# Computational notebook: a nanobody against an Iodobacter mobilization protein

Target, mobilization protein from Iodobacter (possibly one domain of it): MSGIDKRIEELELRLKQAKALKNKQEAQKRAALAKIERAKETRKKILAGSLMLHLMAQEGEEGAKWKHALGRRLDEWLTRADDRELFNMQPLSEKTNEEKQNSNQPSLI

Starting binder, a nanobody (VHH) of 120 residues: QVQLQESGGGLVQAGGSLRLSCAASGSIGKFTVMDWDRQAPGKQRELVATIYDGGITLYADSVKGRFTISRDNAKNTVYLQMNSLKPEDTAVYYCNAHRAPTLLNFYYYWGQGTQVTVSS

Predicted structure:
């Protein structure tokens, strides 16, 4: 192996190593930004939920209306039995004994 | 634990009346809200009438002036008086009960439904 060939091989290795380091740093930057964006989305969900809880906590008719609205929307939206149980709602299997009616409608039996 | 059972459905001519009943196997006085819903074949469930434990009632525009929701806590029963019935009122009618004693702890119960058919 010539001295020039050996020098070229060394430079190619250094370039490969530098490119790998650059790629690692760029991946770390992307991961950090993604983590920040996920945290922002989580906070948005918490703030929206906190507002709903505040509205429901109102005394009298207004609070009752907000509790009613959320309960109905969850009943319409939640399909998994464990999600429904989390909210003390009947599983769809008990509602779906009237299955010829609607995919998200109460079913009997 | 609460179980709801609807009754009073049937076949009636247009312009006629029916009274639906929803009997509860527990105290409905614990519920914040009682609803009547309906679902016609091929359509989504529609809220028909609501009664809150304070006695305030709400109605869908399509039934205002014709339907009256009421409750009798002594009998554990909610009623839907349906007058001036139209073919468009043909559906399965469901009774629902709801309470939320704490934040995000919803107790939501529904009955099996009763068929109402209004012939033209």
């Amino acid at each position: 192996m010539s001295g020039i060939d050996k020098r070229i091989e060394e430079l190619e290795l250094r370039l490969k190593q530098a490119k790998a380091l650059k790629n690692k740093q760029e991946a770390q930057k992307r991961a950090a930004l993604a983590k920040i964006e996920r945290a922002k989305e989580t906070r948005k969900k918490i703030l929206a939920g906190s507002l709903m809880l505040h509205l429901m906590a109102q005394e009298g008719e207004e609070g009752a209306k907000w509790k009613h609205a959320l309960g109905r929307r969850l009943d319409e939206w939640l399909t998994r039995a464990d999600d429904r149980e989390l909210f003390n709602m009947q599983p769809l299997s008990e509602k779906t004994n009237e299955e010829k009616q609607n995919s998200n409608q109460p079913s009997l039996i | 634990q609460v179980q709801l059972q609807e009754s009073g459905g049937g076949l009636v001519q247009a312009g006629g009346s029916l009274r639906l009943s929803c009997a509860a196997s527990g105290s409905i006085g614990k519920f914040t809200v009682m609803d009547w819903d309906r679902q016609a074949p091929g359509k989504q469930r529609e809220l028909v009438a609501t009664i809150y434990d304070g006695g305030i009632t709400l109605y869908a525009d399509s039934v205002k002036g014709r339907f009256t929701i009421s409750r009798d806590n002594a009998k554990n029963t909610v009623y839907l008086q349906m007058n001036s019935l139209k073919p468009e009122d043909t559906a399965v009618y469901y009774c629902n009960a709801h309470r939320a004693p704490t934040l995000l702890n919803f107790y939501y119960y529904w009955g099996q439904g009763t068929q109402v058919t209004v012939s033209s």

Mobilization proteins help plasmids move between bacteria. The stretch of target considered here is mostly helical, running from L53 to F87, with N88 and M89 in a loop just after it. It offers a greasy set of side chains (L53, M56, A57, L70, L74, L86, F87) beside a strongly basic set (K65, K67, R72, with H68 nearby) and two acids, E61 and D75.

Both the poses and the verdicts below come from a structure prediction model; nothing here was measured at the bench. Residues are numbered sequentially along each chain, so binder numbers may differ from the usual antibody schemes. Each step changes the parent, the best design so far, and a variant becomes the new parent only if it is predicted to be better. The model does not place the starting nanobody on the target with any confidence.

## Step 1: L104P and Y108F

L104P with Y108F / the target: unfavorable, by prediction. The parent stays as it is.

Both positions are in CDR3, the longest loop of the binder. L104P swaps a flexible greasy side chain for a rigid ring that constrains the backbone, and Y108F removes only a hydroxyl. Neither residue has a reliable position against the target before or after the change, so the contacts cannot say why the ranking falls, or which mutation matters more.

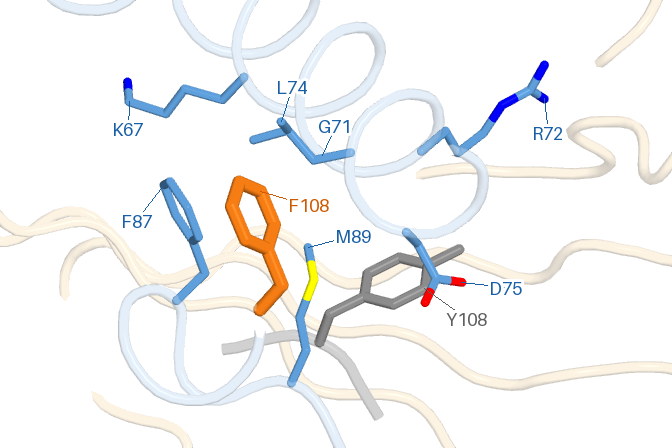
Close-up of Y108F, with the old side chain in gray, the new one in orange and target residues K67, G71, R72, L74, D75, F87 and M89 in blue. Each close-up shows one of several predicted models, with close polar atoms joined by dashes; the description keeps to bonds found in a majority of the models.

## Step 2: L58E

Following L58E, this binder is predicted to bind the target more tightly. The variant becomes the new parent.

Position 58 is in CDR2. As leucine it has no dependable contact, because the starting pose itself is uncertain. As glutamate it lies against the target's K65 and forms a salt bridge with it. The likely reason is charge: an acid suits a basic patch, where leucine has nothing to offer a lysine's charge. This mutation is made alone, so the predicted gain belongs to it.

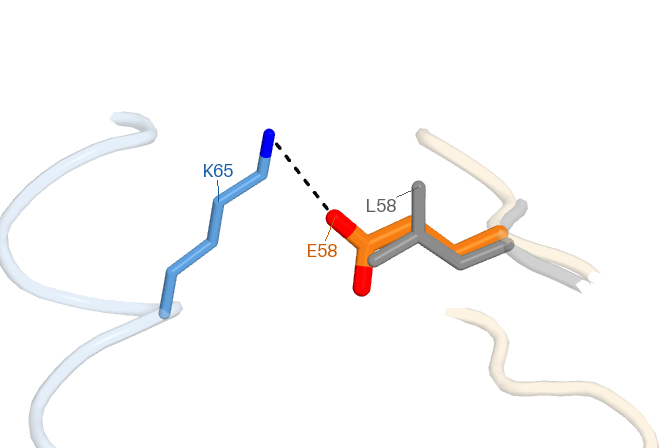
Close-up of L58E beside target residue K65.

## Step 3: D35Y and Y108S

What the D35Y and Y108S variant does to predicted binding, relative to the parent, is reduce it. The parent is kept.

In the parent, D35 in CDR1 hydrogen-bonds to the target's H68 and forms a salt bridge with R72. Y108 in CDR3 rests against G71, R72 and D75. With both mutations, the model no longer places either residue reliably. Tyrosine at 35 carries no negative charge to pair with R72, which probably contributes, but the small serine at 108 also gives up a broad surface, and the two effects cannot be separated.

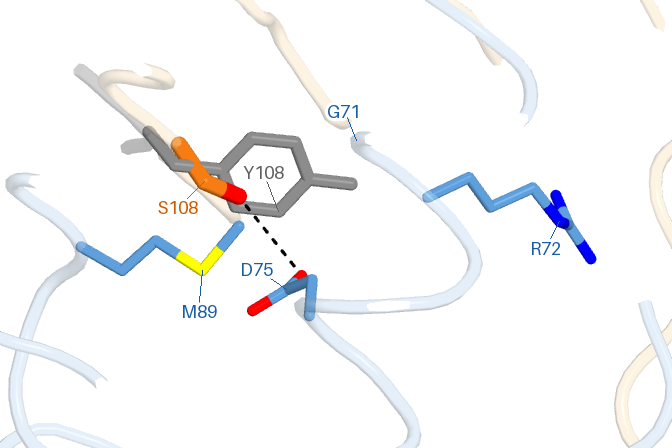
Close-up of Y108S, with target residues G71, R72, D75 and M89.

## Step 4: Y52W and L103I

The thing to know about Y52W with L103I is that it is predicted to leave the interaction with the target about as it was. The parent is kept.

Y52, in CDR2, touches A64, K65 and H68 of the target; W52 keeps only H68. In CDR3, I103 holds the same three neighbors as L103: L53, M56 and A57. Elsewhere, Y108 and W110 gain backbone hydrogen bonds to Q90, while I56 loses E61 and E58 now sits near that same acid, an unhelpful pairing of like charges. Isoleucine is as greasy as leucine and similar in size, which fits its unchanged contacts.

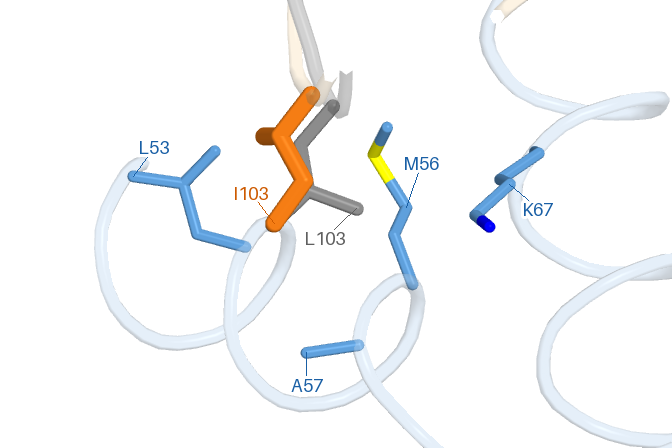
Close-up of L103I, with target residues L53, M56, A57 and K67.

## Step 5: E58W and H98T

E58W with H98T / the target: unfavorable, by prediction. The parent is kept.

E58 is the CDR2 acid paired with the target's K65, and H98, at the start of CDR3, lies against H68. After the change, neither W58 nor T98 has a confident position. Tryptophan is large but uncharged, so it cannot replace the salt bridge, a plausible part of the loss. Threonine also gives up the aromatic ring at 98, and its share remains unknown.

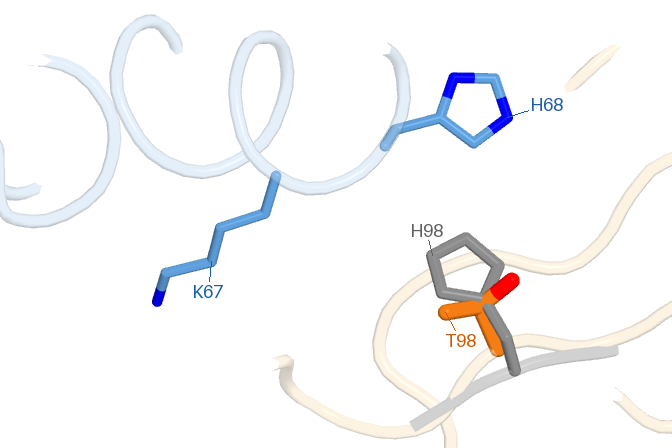
Close-up of H98T, the variant laid onto the earlier design's pose, with target residues K67 and H68.

## Step 6: Y52W and L103V

Following Y52W and L103V, this binder is predicted to bind the target about as tightly as the parent, which stays in place.

W52 again keeps H68 and lets go of A64 and K65. V103 still reaches L53 and A57 but loses M56, as might be expected of a shorter side chain. Y108 picks up a contact with M89. The small losses and the gain leave the prediction level, and position 103 appears to accept some trimming as long as it stays greasy.

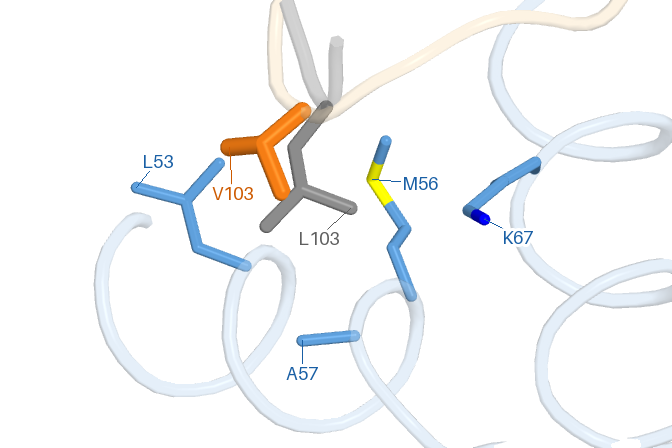
Close-up of L103V, with target residues L53, M56, A57 and K67.

## Step 7: Y52S and F106W

What the Y52S and F106W variant does to predicted binding, relative to the parent, is reduce it. The parent is kept.

F106 is a central CDR3 contact. It lies among M56, L70, G71, L74, F87 and M89 of the target, and its backbone hydrogen-bonds with that of F87. Y52 covers A64, K65 and H68. Once both are changed, neither has a trustworthy position. Serine is too small to cover what tyrosine covers, which may explain some of the loss; whether tryptophan at 106 helps or hurts cannot be read from this pair.

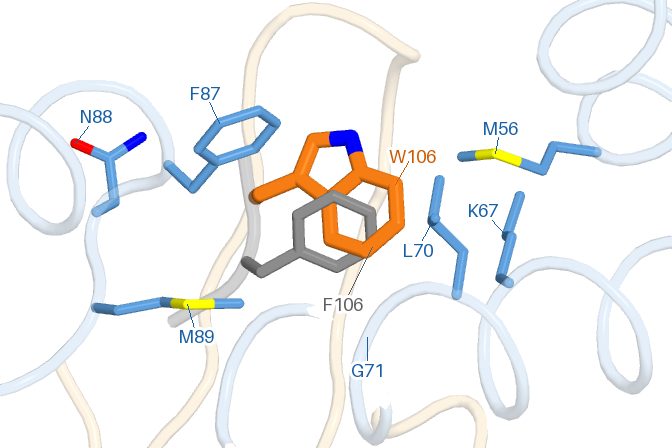
Close-up of F106W, with target residues M56, K67, L70, G71, F87, N88 and M89.

## Step 8: D35G and Y52W

The thing to know about D35G with Y52W is that it is predicted to weaken the interaction with the target. The parent is kept.

Glycine has no side chain, so D35G removes the group behind both the H68 hydrogen bond and the R72 salt bridge. The model loses confidence in where positions 35 and 52 sit. Y52W came through two earlier pairings without a predicted penalty, so suspicion falls on the missing acid, though this step does not isolate it.

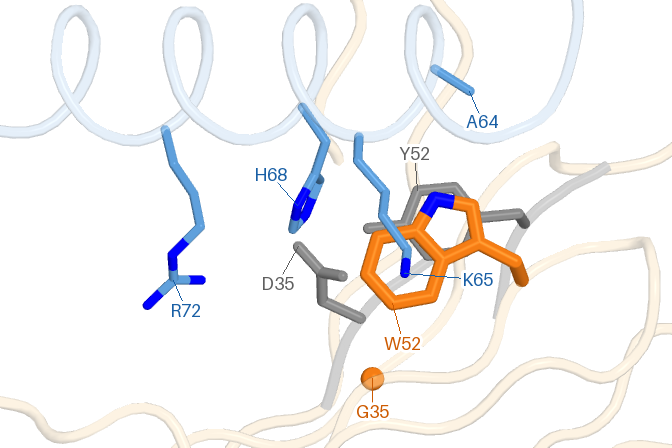
Close-up of Y52W and D35G, with target residues A64, K65, H68 and R72.

## Step 9: E58S and N105T

E58S with N105T / the target: no effect to speak of, by prediction. The parent is kept.

S58 has no lasting contact with the target, so the salt bridge to K65 is gone. In CDR3, N105 hydrogen-bonds to the target's N88, whereas T105 merely rests against it. Two polar links disappear and the ranking barely moves. The contacts do not explain that tolerance, which is a caution against treating either link as indispensable.

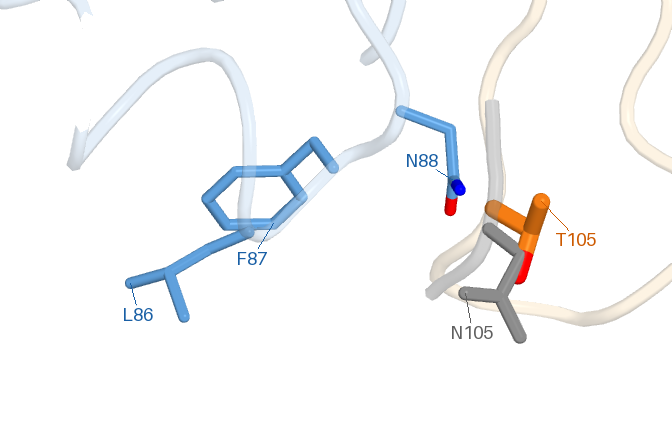
Close-up of N105T, with target residues L86, F87 and N88.

## Step 10: H98W and F106W

Following H98W and F106W, this binder is predicted to bind the target more tightly. The variant becomes the new parent.

H98 touches only H68; W98 reaches G71 as well. W106 keeps every neighbor F106 had, along with the backbone pairing to F87, and its side chain adds a hydrogen bond to the backbone of K67. Y108 loses R72. A plausible reason is that tryptophan combines a wide aromatic surface with a polar NH, which suits a greasy site edged by polar groups. The two mutations arrive together, so the gain is shared.

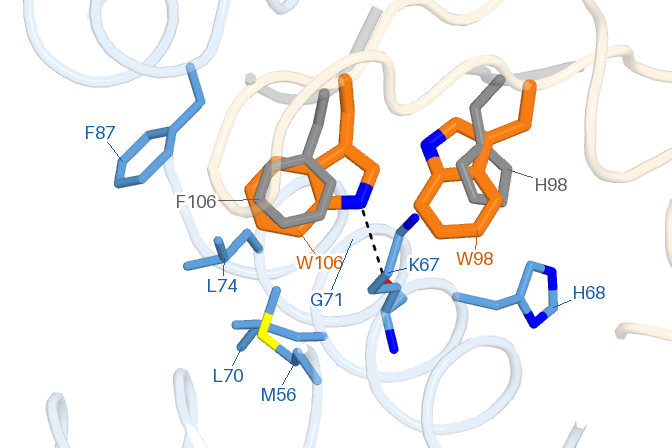
Close-up of F106W and H98W, with target residues M56, K67, H68, L70, G71, L74 and F87.

## Step 11: D35G and L103F

What the D35G and L103F variant does to predicted binding, relative to the parent, is reduce it by a large margin. The parent is kept.

D35 still holds H68 and R72 in this parent, and L103 still sits against L53, M56 and A57. Neither G35 nor F103 is placed with confidence. Losing the acid opposite R72 is again a reasonable suspect. Phenylalanine is bulkier than leucine and may fit poorly at 103, but the pair does not show it.

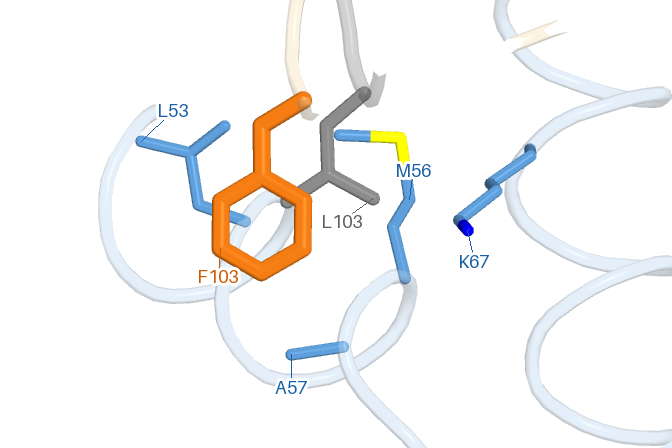
Close-up of L103F, with target residues L53, M56, A57 and K67.

## Step 12: V33I and L104V

The thing to know about V33I with L104V is that it is predicted to weaken the interaction with the target. The parent is kept.

In CDR1, I33 keeps V33's contact with H68 and adds A64. In CDR3, L104 touches L53 and F87, while V104 holds nothing steadily. W110 gains Q90 and K95, but E58 loses K65, N105 loses N88, and W106 loses its hydrogen bond to the backbone of K67. Valine's shorter side chain probably reaches less far, consistent with the lost contacts at 104.

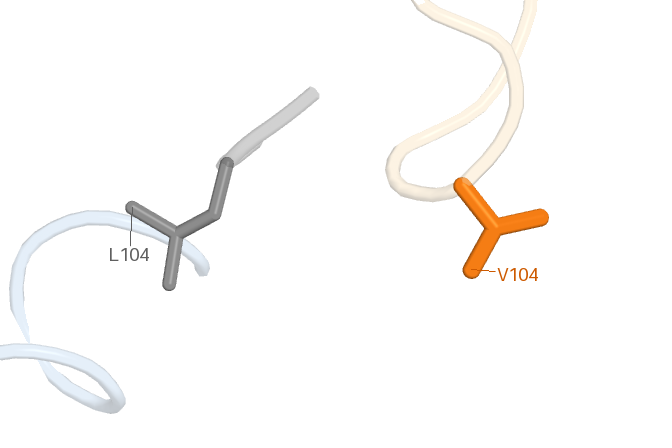
Close-up of L104V, the old binder laid onto the new pose, with no target residue close enough to be drawn.

## Step 13: D35T and L104I

D35T with L104I / the target: strongly unfavorable, by prediction. The parent is kept.

T35 still touches H68, but its hydrogen bond and the salt bridge with R72 are gone. I104 loses L53 and F87. Around them, L47 lets go of R72, Y52 of H68 and E58 of K65, while W98 gains M56, W106 gains a backbone hydrogen bond to N88 and Y108 gains G71. Threonine is polar but uncharged, so it cannot answer R72 as aspartate does; that likely accounts for part of the drop.

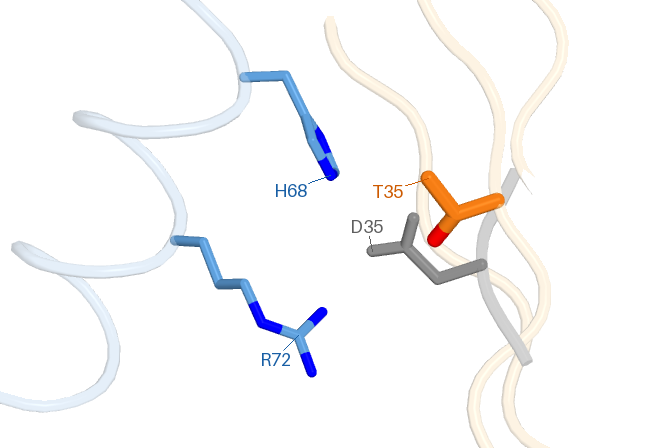
Close-up of D35T, with target residues H68 and R72.

## Step 14: W98N and W106V

Following W98N and W106V, this binder is predicted to bind the target far less tightly. The parent is kept.

N98 keeps H68 and G71 and even adds a side-chain hydrogen bond to the backbone of H68. V106 keeps only L74 and F87, losing M56, L70, G71, M89 and both of W106's hydrogen bonds. Y108 gains G71 and R72, but E58, L104 and N105 each lose a contact. Valine's much smaller surface is the likelier weakness, given how much disappears at 106, though both tryptophans leave together.

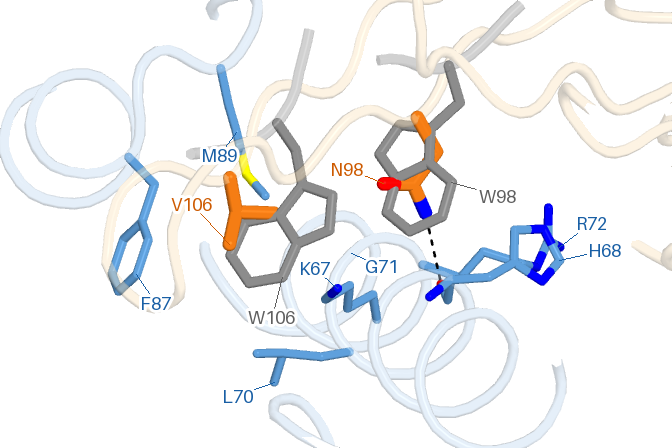
Close-up of W106V and W98N, with target residues K67, H68, L70, G71, R72, F87 and M89.

## Step 15: T102G and Y108R

What the T102G and Y108R variant does to predicted binding, relative to the parent, is improve it by a large margin. The variant becomes the new parent.

T102 has no steady contact in CDR3; G102 makes a backbone hydrogen bond to K67, and so does neighboring A100. Y108 only touches D75, whereas R108 forms a salt bridge with it, despite sitting near the like-charged R72. Y107 also gains a hydrogen bond to N88. Opposite charge at D75 is a sound reason for arginine to help, but the glycine may matter just as much.

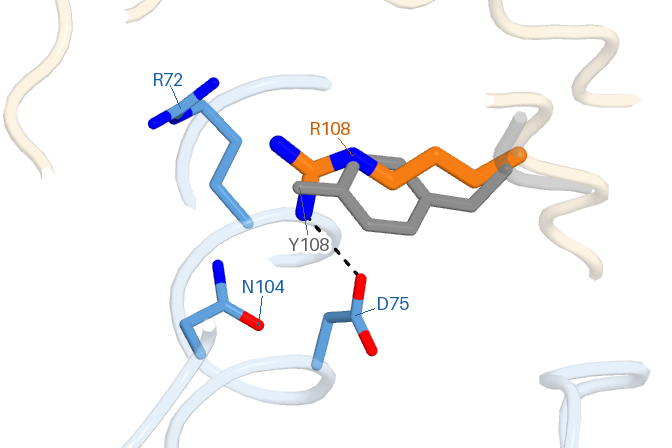
Close-up of Y108R, with target residues R72, D75 and N104.

## Step 16: Y52W and L104M

The thing to know about Y52W with L104M is that it is predicted to weaken the interaction with the target. The parent is kept.

Here W52 holds all of Y52's neighbors, A64, K65 and H68, and its side chain adds a hydrogen bond to the backbone of A64. M104 keeps L53 and F87, and T50 gains H68. On contacts alone this should not be worse, so they do not explain the result.

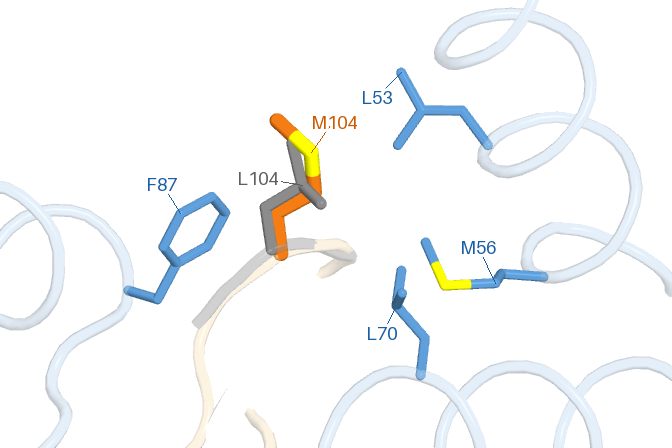
Close-up of L104M, with target residues L53, M56, L70 and F87.

## The final design

The best design is the variant from step 15. It carries L58E, H98W, T102G, F106W and Y108R, and is predicted to be far better than the start, with moderate confidence in its interface.

Final binder: QVQLQESGGGLVQAGGSLRLSCAASGSIGKFTVMDWDRQAPGKQRELVATIYDGGITEYADSVKGRFTISRDNAKNTVYLQMNSLKPEDTAVYYCNAWRAPGLLNWYRYWGQGTQVTVSS

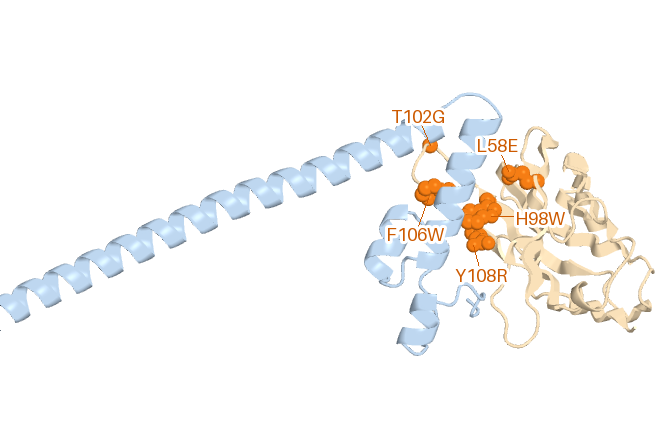
The whole final complex, with the target in pale blue, the binder in pale orange and the side chains that differ from the start as orange spheres.

## What this target wants from a binder

The predictions favor a CDR3 that fills the greasy surface, with charged residues around it matched to the target's own charges.

Position 106 is the center. A large aromatic suits it: tryptophan appears in the improved pair with H98W, though also in a losing pair with Y52S, and valine accompanies a large loss. Position 98 seems to favor tryptophan, with the same caveat about pairing. Position 103 wants a medium-sized greasy side chain; leucine, isoleucine and valine all look acceptable, while phenylalanine appears only in a large loss shared with D35G. At 104, leucine is the safest choice, since proline, valine, isoleucine and methionine all appear in losing pairs.

For charge, keep aspartate at 35, facing H68 and R72. Tyrosine, glycine and threonine there all come with predicted losses, always alongside another mutation. Glutamate at 58 answers K65 and is the one gain credited to a single change, yet serine is later tolerated there, so it looks helpful rather than essential. Arginine at 108 answers D75, and glycine at 102 accompanies it in the largest improvement; neither has been tested alone.

Position 52 favors a broad aromatic. Tyrosine is the steady choice, tryptophan gives mixed results, and serine appears only in a loss. Overall, avoid removing the acid at 35, shrinking the side chain at 106, or assuming that a variant with more contacts must be better.